A tyrosine near the end of one helix marked this site: in the starting model, the nanobody's framework gathered around its ring while the loops reached along the neighbouring helical surface. The target was a four helix bundle protein from Coprobacter. Every structure and outcome here was computed, and none was measured in an assay.

Target sequence: MNRKELMLQSQSVTQIATDLIKNTNTPSFTVIFMQQFTNSIITTGGLIDAICMDYASVNTPKRLNTAIEELHKAIHIIQMLSQASAINVTLAKAFFEQSSELLKLILTGIYEFQNKKSPVQQEL

Starting nanobody: EVQLVESGGGLVQPGRSLTLSCAASGFTSSNSIMGWYRQAPGKQRELVAAIVVPLPLAADSVKGRFTISRDNAKNSIYLQMNSLRPEDTALYYCALFRFPREGGGILLESYWGQGTQVTVSS

Modelled complex:
Amino acid sequence: MNRKELMLQSQSVTQIATDLIKNTNTPSFTVIFMQQFTNSIITTGGLIDAICMDYASVNTPKRLNTAIEELHKAIHIIQMLSQASAINVTLAKAFFEQSSELLKLILTGIYEFQNKKSPVQQEL
Amino acid sequence: EVQLVESGGGLVQPGRSLTLSCAASGFTSSNSIMGWYRQAPGKQRELVAAIVVPLPLAADSVKGRFTISRDNAKNSIYLQMNSLRPEDTALYYCALFRFPREGGGILLESYWGQGTQVTVSS
Repeated sequence: MNRKELMLQSQSVTQIATDLIKNTNTPSFTVIFMQQFTNSIITTGGLIDAICMDYASVNTPKRLNTAIEELHKAIHIIQMLSQASAINVTLAKAFFEQSSELLKLILTGIYEFQNKKSPVQQEL
Repeated sequence: EVQLVESGGGLVQPGRSLTLSCAASGFTSSNSIMGWYRQAPGKQRELVAAIVVPLPLAADSVKGRFTISRDNAKNSIYLQMNSLRPEDTALYYCALFRFPREGGGILLESYWGQGTQVTVSS
């Protein structure tokens, strides 16, 4: 697993998400969805940080699984708000693009663990 | 029992197009992740394209040439492969990843087809 690339891509997604939160019009109906979005982004970022700091942990497969699940929830929220015309279109597009790159990295990691190909980080 | 059946592989000349199909049967939901992987001789299996609803994903090596789509009503995905190159020669596998219902500490459940051969040569 390329941990440096994973960390950088997670930071990129988090930055776009922060911009979305700051720049979303907040009619009352969107407040709960933006809170759920924020929670999912924080959870995803924390899980990726934990993966990068302790890759050898027995919890790494669960962390990957939970991270893709939470990121998926965040994507659905932005899709719904986009369809309701309640979100900045340019930022939503950037979020989808950066989330796509992050999803590819997470899926690669999940595949490696399921295929019993555990990358032993031999760099000390 | 989840079963995946690929079709549409074959022998084609460089620059031509193919469409791969994968029909899923058994238990499948819109929350599942479906995709295409390929394995060239002597190489490891690699991601080609996937759908994490609503986002289609494509590997950099095929971006702009390959397009994945999903028909949820038929539990099927398709891979449209344009501008085929000899480097695309591989056994192409359909994959389905499903979130466990109980969650807690269990990896995604993975299901694989038997593969369909794509050969690109003069």

Numbering ran sequentially along each chain, not by an antibody scheme. That tyrosine was target Y111, met by binder Y37, R45 and W112. The binder's CDR2 loop lay across target H72, I75, F96 and L103, and CDR3 reached target N65, I68 and Q114. Each mutant was built on the running best, initially this design.

## Mutant 1: L57S

L57S shortened a CDR2 leucine that rested against target S100, L103 and K104. The mutant came out behind the start in the prediction. It had no reliable pose from which to read new contacts, but a small, polar serine probably could not cover the leucine and lysine stem beneath it.

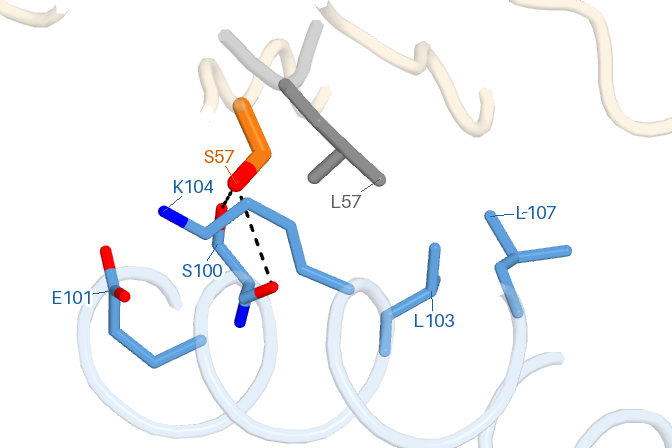
L57S, with the old side chain gray, the new one orange, and target S100, E101, L103, K104 and L107 blue. Here and below, any dashes link polar atoms that lie close in one sampled model; only those that persist from model to model count as bonds in the text.

## Mutant 2: I33W+P54T

I33W+P54T changed a CDR1 isoleucine touching target I68 and L107, and a CDR2 proline touching target I75 and Q79. In the prediction, the pair came out behind, with its placement uncertain. Tryptophan may have been too bulky, or threonine too polar, but the effects could not be separated.

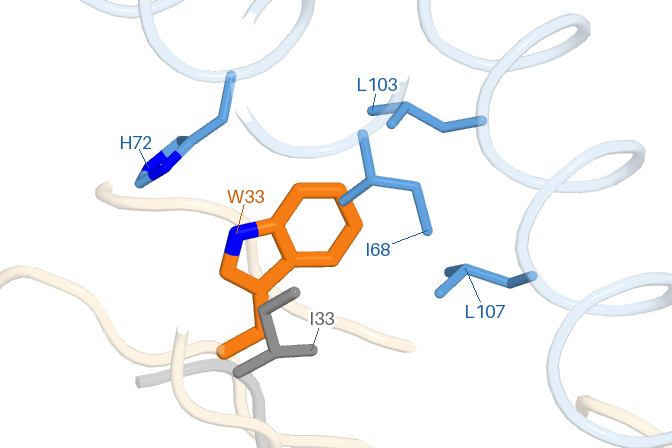
I33W beside target I68, H72, L103 and L107.

## Mutant 3: V52A

V52A trimmed a CDR2 valine lying against target H72 and L103. The prediction put it behind the running best. No dependable pose emerged; removing two methyl groups plausibly left a gap over target L103.

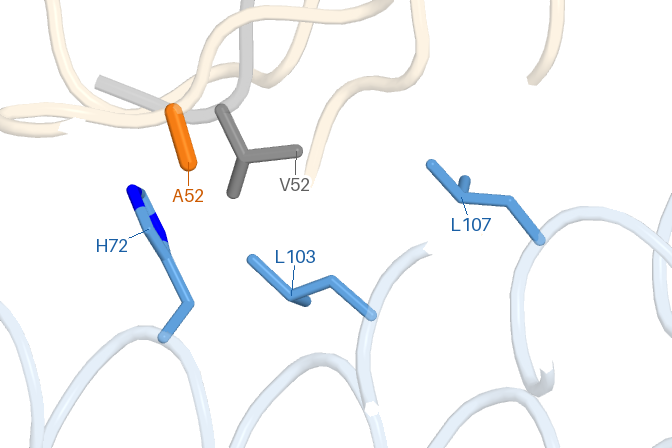
V52A with target H72, L103 and L107.

## Mutant 4: L55W

Binder L55, in CDR2, sat against target I75 and F96, and L55W offered that hydrophobic patch a much larger side chain. This mutant came out behind in the prediction. It could not be placed with confidence, perhaps because the rigid indole did not fit where leucine had.

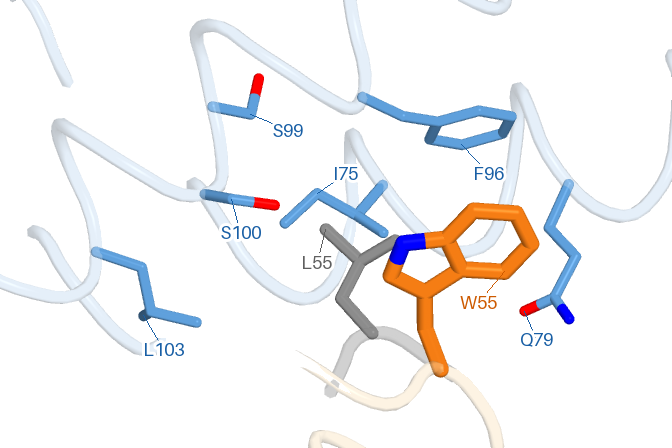
L55W among target I75, Q79, F96, S99, S100 and L103.

## Mutant 5: S110T

Over in CDR3, S110T added a methyl group to a serine that only grazed target Q114. It fell behind in the prediction, without a settled pose. So light a contact explained little, though branching near the backbone may have disturbed the loop.

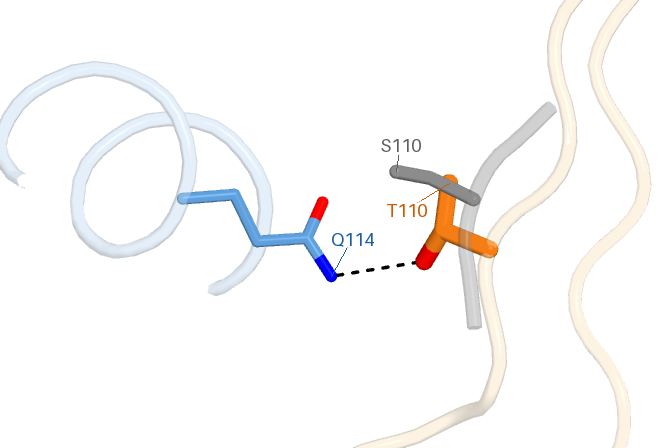
S110T next to target Q114.

## Mutant 6: L55F

L55F put a phenyl ring in place of the binder leucine touching target I75 and F96. The prediction left this mutant behind the start, and its contacts were unresolved. Since phenylalanine is also hydrophobic, shape was the likelier difficulty.

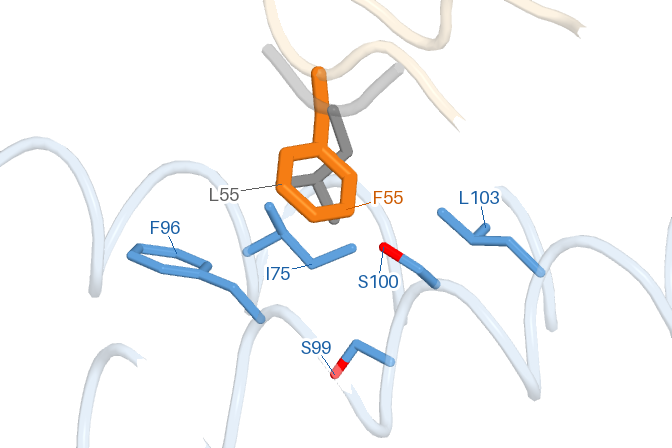
L55F with target I75, F96, S99, S100 and L103.

## Mutant 7: L55H

L55H brought a smaller, more polar ring to the leucine's place against target I75 and F96. It too came out behind in the prediction, with no trustworthy pose. All three rings had now trailed leucine, suggesting that this patch suited a branched aliphatic side chain better than a flat one.

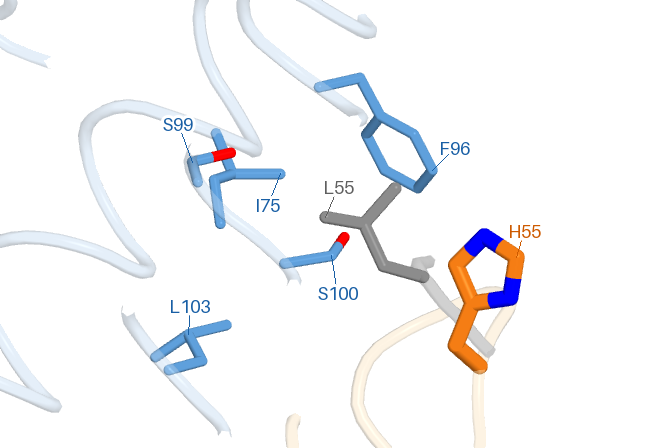
L55H with target I75, F96, S99, S100 and L103.

## Mutant 8: L108R

L108R replaced a CDR3 leucine that leaned on target I110 while its backbone hydrogen-bonded to target N65 and Q114. In the prediction, the mutant finished behind. Its placement was unreliable, but arginine probably matched the nonpolar contact poorly, and nearby target K116 may have repelled its charge.

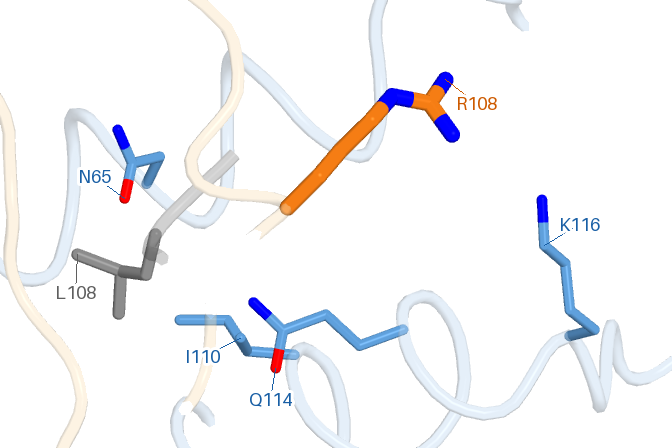
L108R laid onto the earlier design's pose, with target N65, I110, Q114 and K116.

## Mutant 9: P54V

P54V exchanged the CDR2 proline against target I75 and Q79 for valine. This mutant came out ahead in the prediction and became the running best.

Binder V54 kept only the Q79 contact. Its neighbour V53 lost a backbone hydrogen bond to target H72 but now nestled against H72 and I75, and framework L47 gained contact with target L107. Removing proline's backbone constraint may have let the loop settle into better packing.

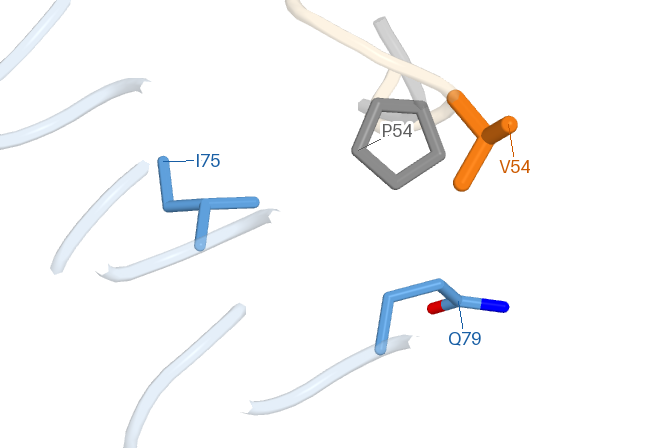
P54V beside target I75 and Q79.

## Mutant 10: L57S

With V54 carried forward, L57S again removed the binder leucine covering target S100, L103 and K104. It came out far behind in the prediction. No convincing pose remained, suggesting that the new CDR2 packing could not substitute for this leucine.

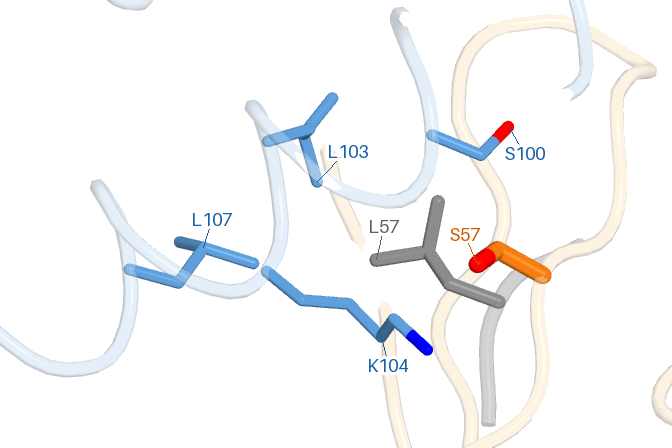
L57S with target S100, L103, K104 and L107.

## Mutant 11: V53Y+I106Q

V53Y+I106Q altered two loops. Binder V53 now touched target H72, I75 and H76, while I106 in CDR3 touched target K62 and made a backbone hydrogen bond to N65. The prediction placed the pair far behind, with no clear binding arrangement. Tyrosine may have crowded the helix, or glutamine given up useful nonpolar contact; neither was tested alone.

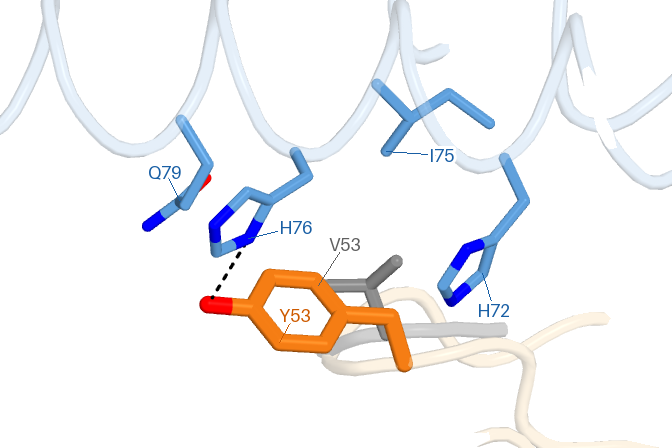
V53Y against target H72, I75, H76 and Q79.

## Mutant 12: V53G+L107V

V53G+L107V removed the binder side chain over target H72, I75 and H76, and shortened a CDR3 leucine that merely brushed target N65. This mutant came out behind in the prediction, its pose uncertain. Lost packing and a floppier CDR2 were plausible causes, although L107V could have contributed.

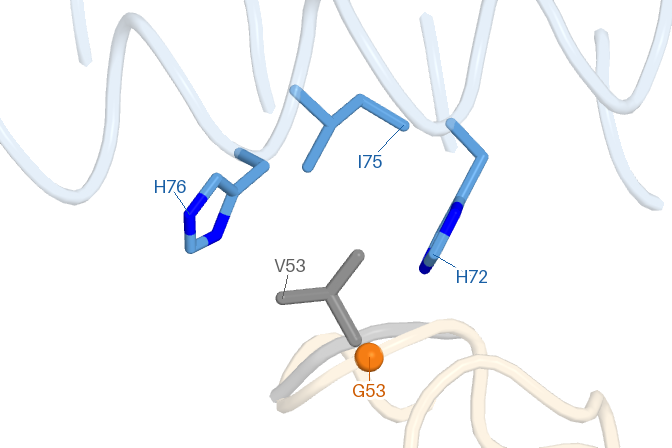
V53G with target H72, I75 and H76.

## Mutant 13: L108V

L108V shortened the CDR3 leucine that now lay against target N65 and I110, with a backbone hydrogen bond to Q114. It trailed the running best in the prediction and gave no reliable contacts. Taken with the arginine result, this suggested that the position needed both reach and hydrophobic character.

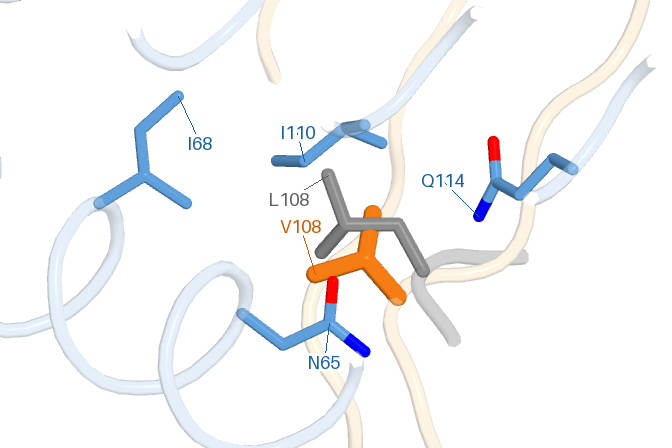
L108V among target N65, I68, I110 and Q114.

## Mutant 14: F97Y+L107Y

F97Y+L107Y put two tyrosines into CDR3, where binder F97 had only skimmed target Q114 and binder L107 had brushed target N65. The pair came out ahead in the prediction, and both edits joined the running best.

Binder Y97 now rested on target L107, whereas binder Y107 still hardly reached N65. The added ring packing made F97Y a tempting explanation, but no mutant isolated it.

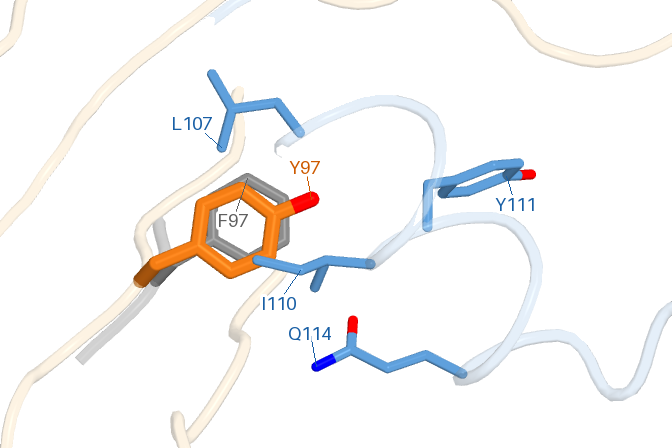
F97Y with target L107, I110, Y111 and Q114.

## Mutant 15: S110I

By now binder S110 hydrogen-bonded to target Q114, and S110I replaced it with a larger, nonpolar residue. In the prediction, this came out behind. The isoleucine touched Q114 but lost the hydrogen bond, probably a poor trade. Threonine had also trailed despite keeping a hydroxyl, so a small, unbranched shape may have mattered too.

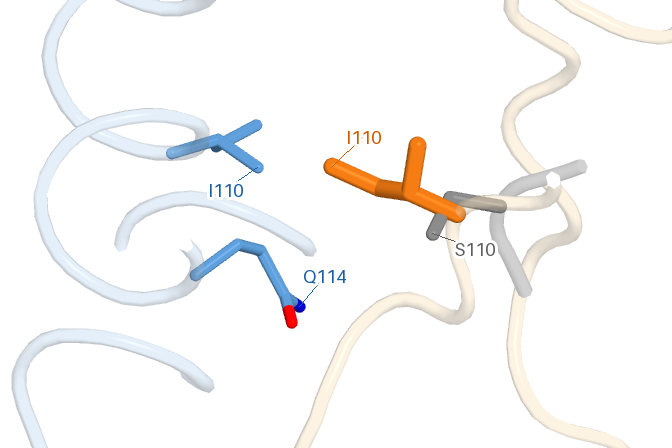
S110I beside target I110 and Q114.

## Mutant 16: L57S

L57S was applied to the design carrying both new tyrosines, where the leucine still covered target S100, L103 and K104. The prediction put it far behind, without a credible pose. Serine had now trailed in three backgrounds, consistent with this leucine serving as a hydrophobic anchor.

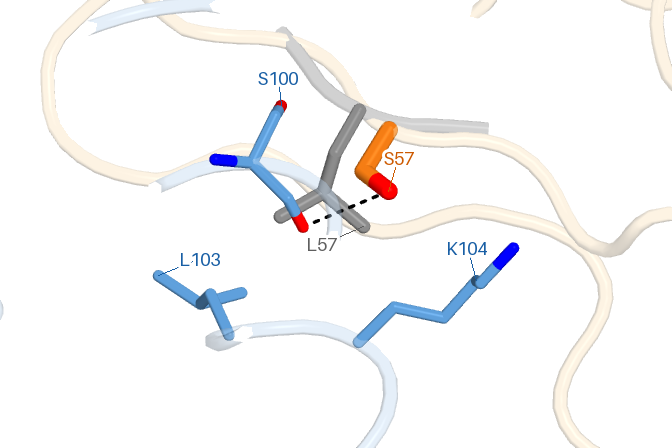
L57S with target S100, L103 and K104.

## Mutant 17: P56R

P56R placed arginine at a CDR2 proline that made only glancing contact with target S100. The mutant came out ahead in the prediction and was kept.

Binder R56 found no consistent partner on the target. Meanwhile, binder V52 lost its contact with target H72, and binder L108 lost its backbone hydrogen bond to target Q114. The contacts did not explain the gain, though a freer loop backbone was one possibility.

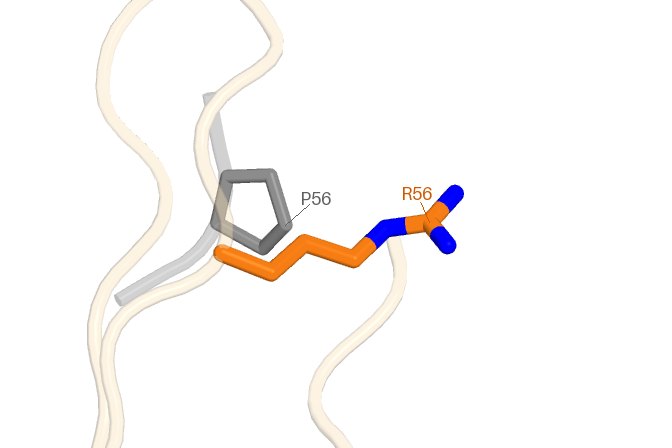
P56R, with no target residue close enough to be drawn.

## The resulting design

The overall best was mutant 17, carrying P54V+P56R+F97Y+L107Y. It came out far ahead of the start in the prediction, with moderate confidence in its modelled interface.

Final nanobody: EVQLVESGGGLVQPGRSLTLSCAASGFTSSNSIMGWYRQAPGKQRELVAAIVVVLRLAADSVKGRFTISRDNAKNSIYLQMNSLRPEDTALYYCALYRFPREGGGIYLESYWGQGTQVTVSS

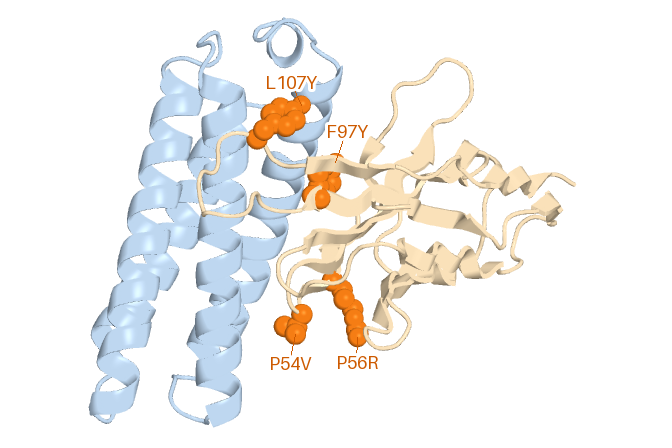
The whole final complex, with the target pale blue, the binder pale orange, and side chains that differ from the start as orange spheres.

So what did this target want from a binder? The predictions favored aliphatic side chains along CDR2: leucine at 57 over target S100, L103 and K104, leucine at 55 against target I75 and F96, and valines at 52 to 54 spanning target L103, H72, I75, H76 and Q79. They preferred valine at 54 and arginine at 56 to the original prolines.

In CDR3, they favored leucine at 108 against target I110, serine at 110 for target Q114, and the tyrosines at 97 and 107 taken together. Other modelled contacts were never tested by an edit, including binder F99 on target I68, E69 and H72, the framework around target Y111, and salt bridges from binder D60 and K63 to target K104 and E101, respectively.

The predictions argued against shrinking binder positions 52 or 57, placing rings at 55, shortening or charging 108, and branching 110. Tryptophan at 33 and tyrosine or glycine at 53 were also suspect, though seen only in paired edits. Overall, they favored keeping the well-fitted leucines and adjusting the loop residues around them.